Mutating a minibinder against methionine sulfoxide reductase MsrA

Target, peptide methionine sulfoxide reductase MsrA from the DPANN group: MKATFGAGCFWHVQESFDKLEGVKSTEVGYMGGHKKEPSYKEVCRGETGHTEVCQVEYDPKKVSYNELLDIFWNIHDPFYKAKTQYRSVIFYHSPKQKELAEKALKGLEKKHKRKPATDIEKAATFWKAEDYHQKYYKKGFLRKVCRM

Starting binder, 71 residues: MTLRELKEFLEVPDMDEDELDKHIYFVLHQKGLSPEDRRELEGIQRELDRSPERLEQIKRQFQRFMERLLQ

The binder's second helix lies across a site rich in aromatic residues, including the target's Trp11, Tyr40, Tyr80 and Tyr86. One end reaches the target's Lys41 and the other its loop at His76 and Asp77, while the binder's first helix rests near target Tyr137. All structures and binding effects here are computed, and experiments would be needed to confirm them.

Round 1 tests F9H. Phe9, in the binder's first helix, packs against the target's Tyr136, Tyr137 and Gly140. The mutation is predicted to be neutral, and the starting design remains the parent sequence. The smaller, more polar histidine keeps only Tyr137, suggesting that the rest of this packing contributes little.

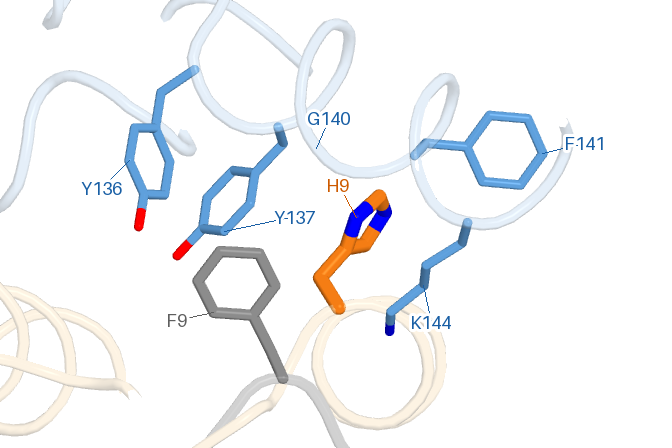
F9H beside target Tyr136, Tyr137, Gly140 and Phe141, with the old side chain gray, the new one orange and target residues blue. In every panel, a dashed line is a polar contact in that particular model; the text follows the consensus of the predictions, so the two can differ.

Round 2 introduces H29M in the second helix. His29 touches the target's Ala7, Gly8, His76 and Tyr80, hydrogen bonds to the Tyr86 backbone, and pairs its own backbone with that of Asp77. The modelled interface improves, and H29M enters the parent sequence. Methionine gives up Tyr80 and the bond to Tyr86, keeps the other contacts, and packs against Ala82 and Tyr86. A flexible, nonpolar chain probably fits this pocket better than a rigid, polar ring.

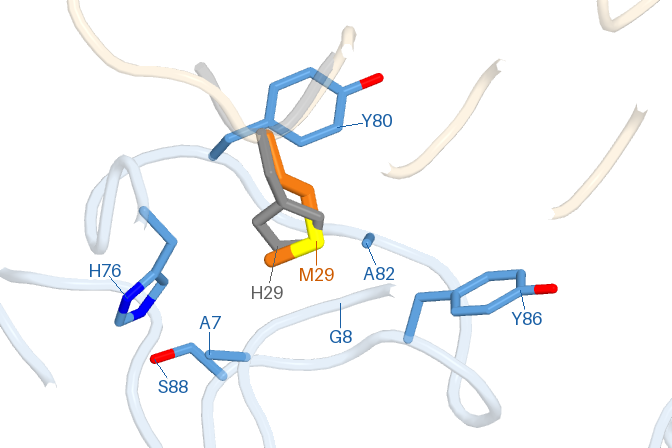
H29M among target Ala7, Gly8, His76, Tyr80, Ala82 and Tyr86.

Round 3 tries F9I. In the current parent sequence, Phe9 also reaches target Phe141 and makes a backbone hydrogen bond to target Lys144. Predicted binding is about the same, so phenylalanine stays. Isoleucine touches only Tyr137, and an aromatic ring seems unnecessary here.

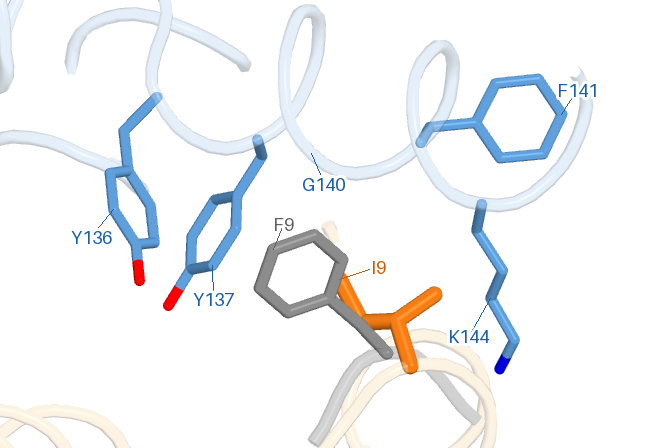
F9I near target Tyr136, Tyr137, Phe141 and Lys144.

In round 4 the mutation is E8A, at a first-helix glutamate whose backbone hydrogen bonds to target Lys144. It is predicted to be tolerated but is not retained. Alanine only grazes Lys144, so neither that bond nor the acidic side chain appears to matter much.

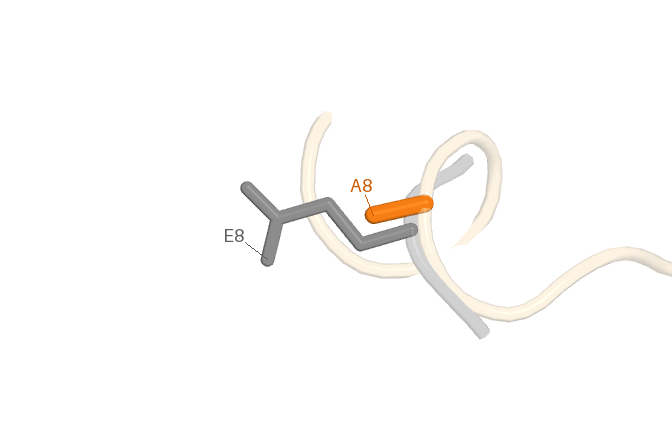
E8A, with no target residue close enough to be drawn.

Round 5 makes L28N, where the binder's second helix packs a leucine against target Tyr80. The modelled interface deteriorates sharply, and leucine is kept. Asparagine still touches Tyr80 and even hydrogen bonds to it, while binder Glu42 loses its contact with that ring. The new bond probably cannot repay the loss of nonpolar cover on the tyrosine, and asparagine is also less favorable in a helix.

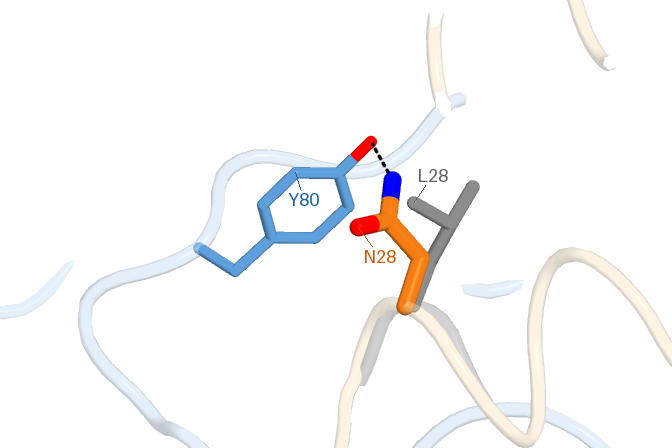
L28N next to target Tyr80.

Round 6 examines E11M. Binder Glu11 forms a salt bridge with target Arg147. Predicted binding hardly changes, and the parent sequence stands. Methionine finds no lasting partner on the target, which suggests that the ion pair is worth little, as is common where water competes for the charges.

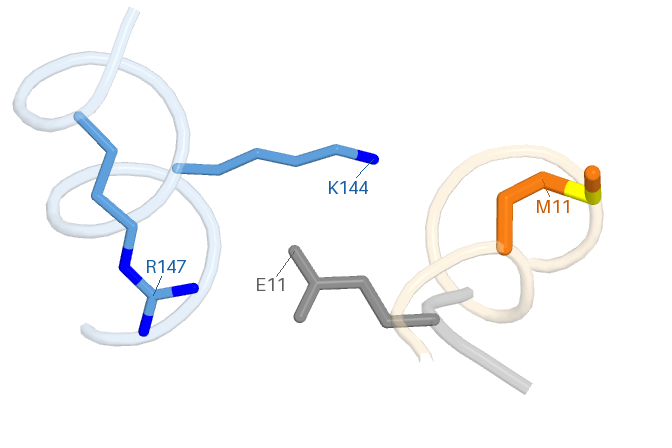
E11M with target Lys144 and Arg147.

Round 7 turns to L6Y, at a first-helix leucine resting on target Tyr137. The mutation is predicted to be neutral and is set aside. Tyrosine packs against the same residue, while binder His23 loses a hydrogen bond to it and binder Phe9 loses target Tyr136. The larger ring seems to rearrange this patch without adding to it.

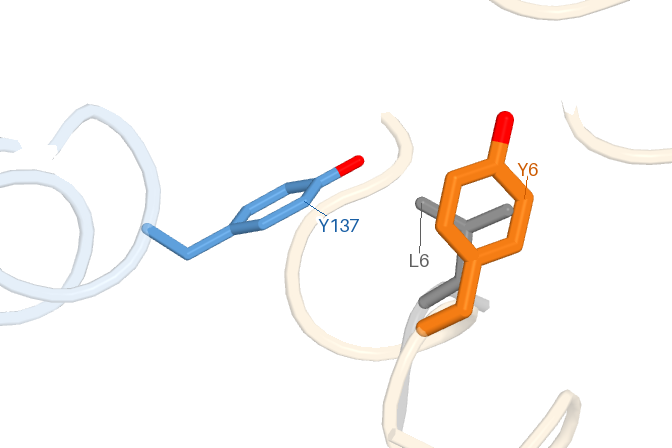
L6Y beside target Tyr137.

Round 8 tests F9V, shrinking the side chain that lies on target Tyr136, Tyr137, Gly140 and Phe141. This is predicted to be tolerated, and the parent sequence is unchanged. Valine merely brushes target Lys144, which now forms a salt bridge with binder Glu11. Taken with histidine and isoleucine, this implies that the packing at position 9 is dispensable.

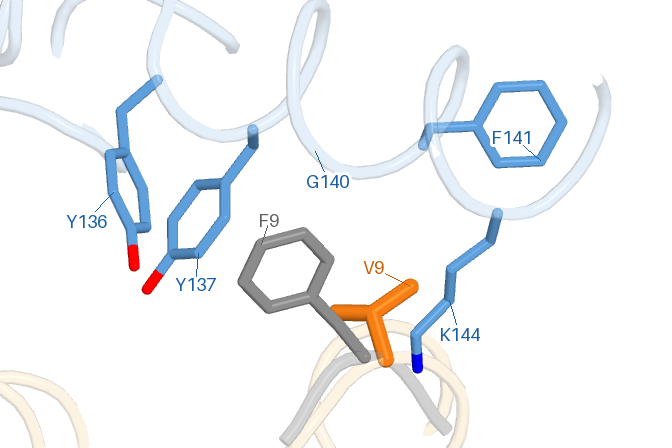
F9V near target Tyr136, Tyr137, Phe141 and Lys144.

Round 9 brings M29W to the pocket where Met29 touches target Ala7, Gly8, His76, Ala82 and Tyr86. Predicted binding is much weaker, so methionine stays. Tryptophan keeps those contacts and the backbone bond to Asp77, and extends to target Tyr80, Arg87 and Ser88. However, binder Tyr25 loses target Ala82, and binder Glu42 loses Tyr80. The bulky indole probably crowds the pocket and displaces its neighbors, so touching more residues need not mean a better fit.

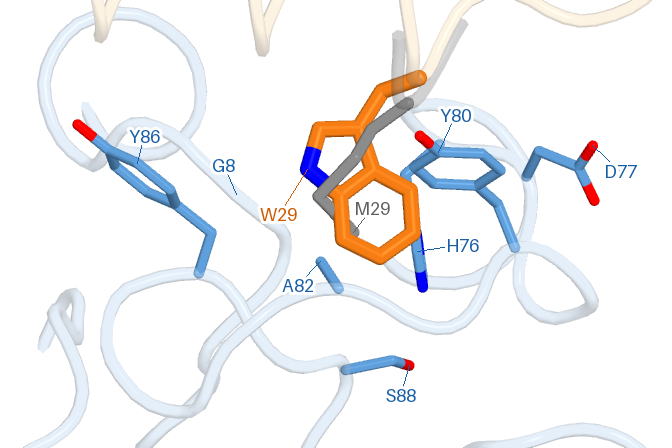
M29W among target Gly8, His76, Asp77, Tyr80, Ala82, Tyr86 and Ser88.

In round 10, Y25L replaces a second-helix tyrosine that packs against target Ala82, Lys83 and Tyr86. The modelled interface is about as good as before, and the mutation is not carried forward. Leucine retains only Tyr86. Binder Asp16 and Asp18 lose their salt bridges to target Lys41, but binder Glu19 and His23 gain target Tyr136, which may compensate.

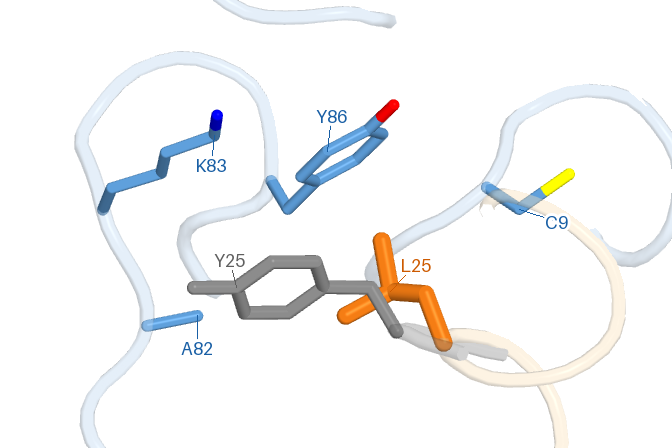
Y25L with target Ala82, Lys83 and Tyr86.

Round 11 tries Y25R at the same tyrosine, with the same three target neighbors. It is predicted to be neutral, leaving tyrosine in place. Arginine packs against Lys83 and Tyr86, though its positive charge sits close to that of Lys83, and binder Asp21 loses its salt bridge to that lysine. All three side chains tried here reach Tyr86, which may be all this position needs.

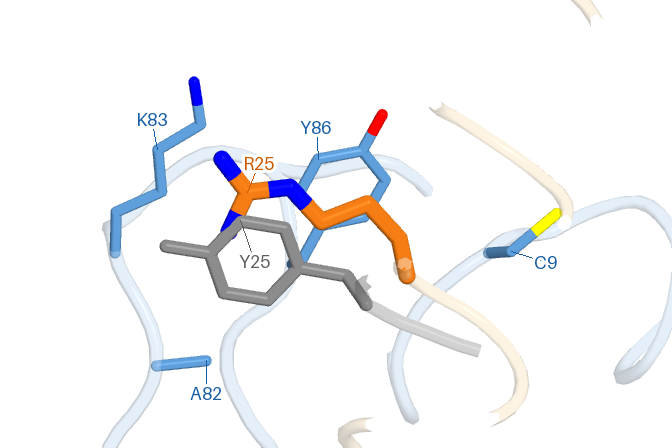
Y25R with target Ala82, Lys83 and Tyr86.

Round 12 introduces H23N. His23, in the binder's second helix, packs against target Trp11 and hydrogen bonds to target Tyr137. Predicted binding stays level, and histidine is retained. Asparagine makes only glancing contact with either residue, so these interactions appear to be secondary.

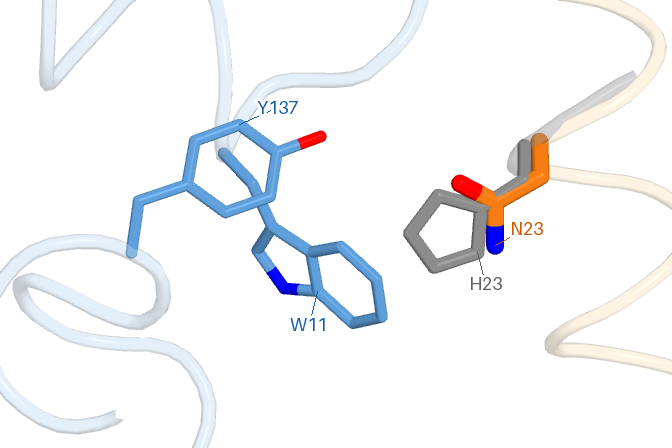
H23N with target Trp11 and Tyr137.

Round 13 makes K31L in the loop after the binder's second helix. Lys31 hydrogen bonds to the backbone of target Trp73 and lies against Asn74, His76 and Asp77. The mutation is predicted to be severely damaging and is dropped. Leucine leaves all those partners and only skims target Val145, while binder Met1 and Phe9 lose target Tyr137, pointing to a shifted pose. Lysine's amine probably anchors the binder at the end of a target helix, where backbone carbonyls are available, and leucine has no side-chain donor to offer them.

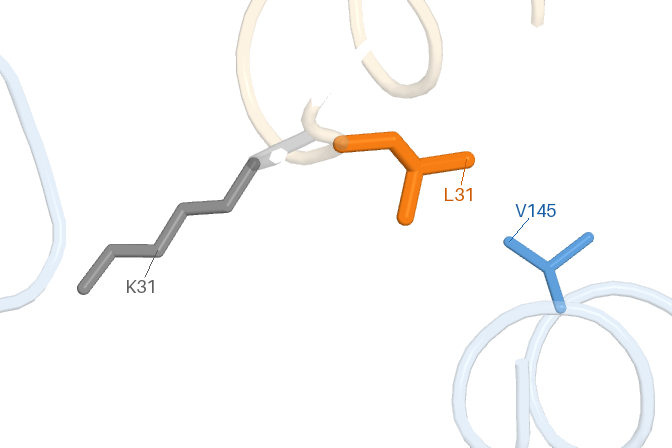
K31L with target Val145, showing the old binder laid onto the new pose.

Round 14 tests E8Q, again at the glutamate whose backbone bonds to target Lys144. The modelled interface neither improves nor deteriorates, and the parent sequence holds. Glutamine preserves the bond. As with alanine, removing the charge seems to cost nothing.

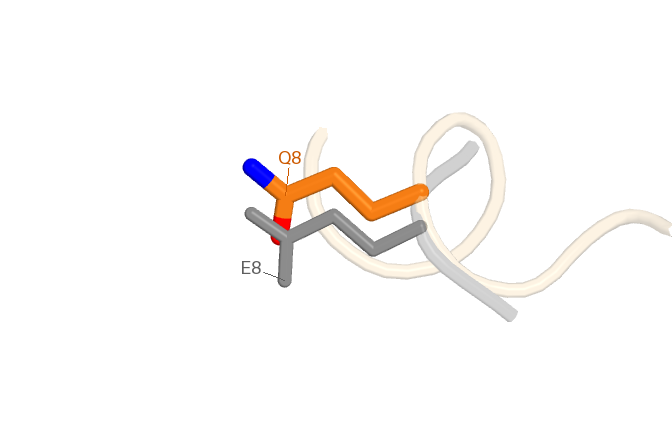
E8Q, with no target residue near enough to be drawn.

Round 15 reverses a second-helix charge with K22D. Lys22 packs against target Cys9, Trp11, Tyr40 and Tyr86 and forms a salt bridge with target Glu52. Predicted binding is stronger, and K22D joins H29M in the parent sequence. Aspartate still touches Cys9, Trp11 and Tyr86, hydrogen bonds to Tyr40, and bonds through its backbone to Tyr86. Nearby, binder Asp18 and Asp21 gain hydrogen bonds to Tyr40 and Tyr86 respectively, and binder Glu19 reaches target Tyr132. The shorter side chain may let the helix settle into this network, apparently outweighing both the lost salt bridge and the like charge now close to Glu52.

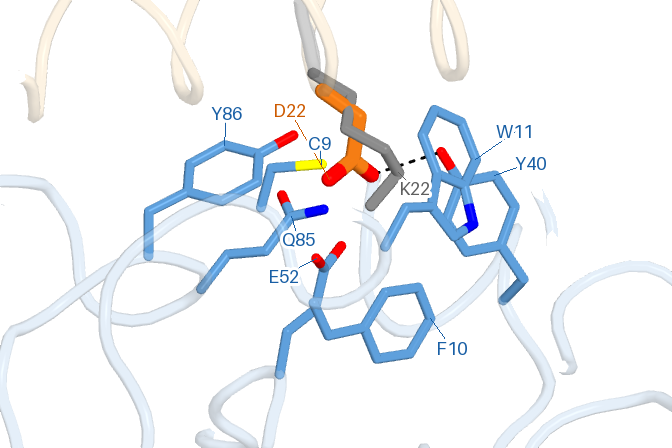
K22D among target Cys9, Trp11, Tyr40, Glu52 and Tyr86.

Round 16 examines D18Y near the start of the second helix. Asp18 packs against target Tyr40 and Cys44, bonds to Tyr40 through its backbone, and forms a salt bridge with target Lys41. The mutation is predicted to be tolerated, without being adopted. Tyrosine keeps the packing and backbone bond and now lies against Lys41, which also loses its salt bridge to binder Asp16. The added packing may offset the missing ion pairs.

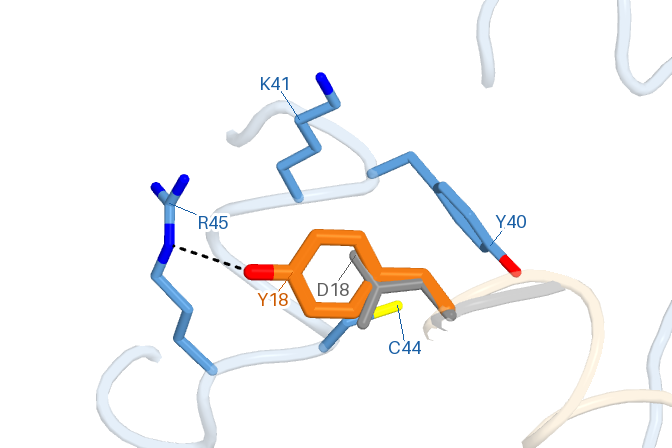
D18Y beside target Tyr40, Lys41 and Cys44.

In round 17, D22M replaces the aspartate that hydrogen bonds to target Tyr40 and Tyr86 and sits near target Glu52. This is predicted to be deleterious, so aspartate remains. Methionine packs against target Cys9, Phe10, Trp11, Tyr40, Glu52 and Tyr86 but makes neither hydrogen bond, and binder Glu19 loses target Tyr132. Removing the repulsion from Glu52 is evidently not enough. Like lysine, methionine may be too long, and it lacks the carboxylate that bonds to Tyr40.

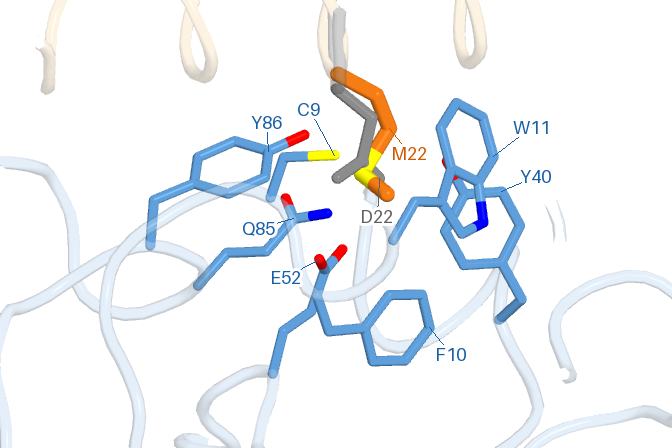
D22M among target Cys9, Phe10, Trp11, Tyr40, Glu52 and Tyr86.

Round 18 applies K31L to the parent sequence now carrying Asp22, where Lys31 still bonds to the target's Trp73 backbone and touches Asn74, His76 and Asp77. Predicted binding is far weaker, and lysine is kept. The variant cannot be placed reliably on the target, so its contacts are unknown. The result supports the idea that this lysine helps fix the binder's position.

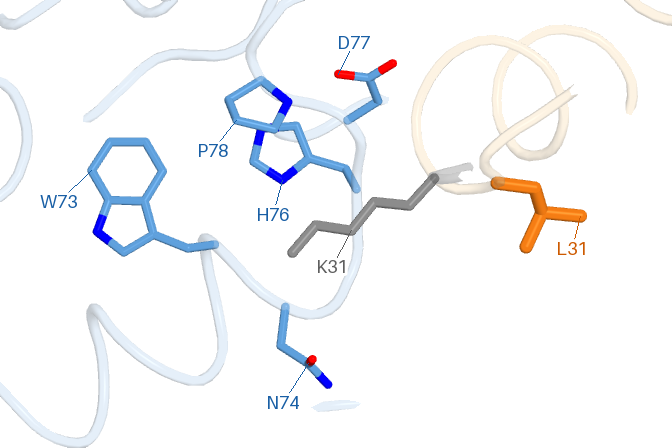
K31L with target Trp73, Asn74, His76 and Asp77, showing the variant laid onto the earlier design's pose.

Round 19 tries Q45E in the binder's third helix, where glutamine is only just in reach of target Lys83. The mutation is predicted to be neutral and is not retained. Glutamate forms a salt bridge with Lys83, but this peripheral pair seems to add little.

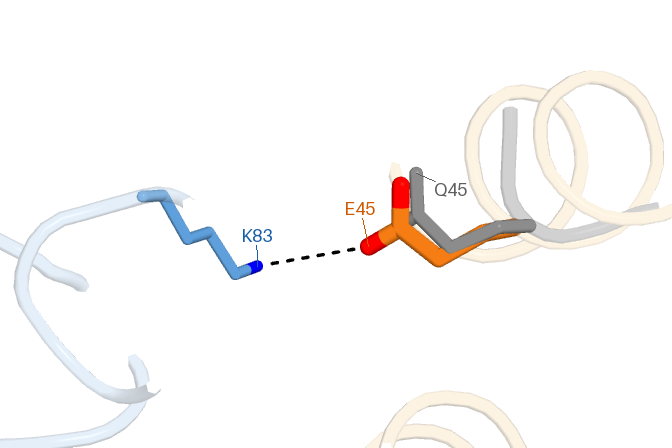
Q45E next to target Lys83.

The best design carries H29M and K22D. Its predicted binding is much stronger than that of the starting binder, and its interface is modelled with confidence.

Final binder: MTLRELKEFLEVPDMDEDELDDHIYFVLMQKGLSPEDRRELEGIQRELDRSPERLEQIKRQFQRFMERLLQ

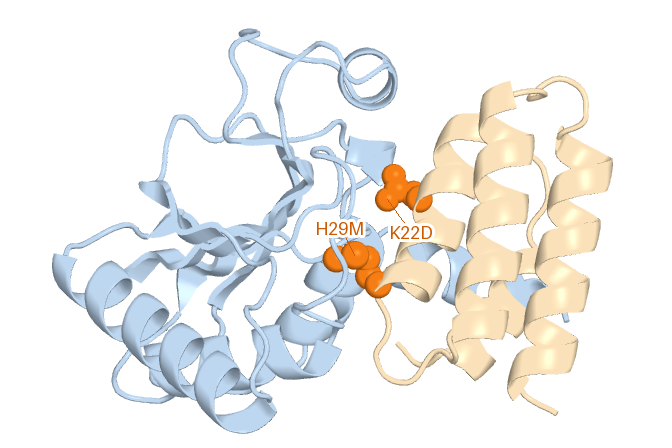
The final complex, with the target pale blue, the binder pale orange and the side chains changed by K22D and H29M as orange spheres.

The predictions favor an interface carried by binder positions 22, 28, 29 and 31. Position 22 prefers a short hydrogen-bond acceptor, aspartate, among the target's Cys9, Trp11, Tyr40 and Tyr86. Position 28 wants a nonpolar side chain such as leucine on target Tyr80. Position 29 suits a flexible, medium-sized hydrophobic residue, methionine, against target Ala7, Gly8 and His76. Position 31 calls for a long donor such as lysine that reaches the target's Trp73 backbone.

Binder positions 6, 8, 9, 11, 18, 23, 25 and 45 accept the substitutions tried with little predicted effect, and peripheral salt bridges appear to count for little. The predictions argue against the longer lysine or methionine at 22, polar asparagine at 28, bulky tryptophan or a return to histidine at 29, and nonpolar leucine at 31.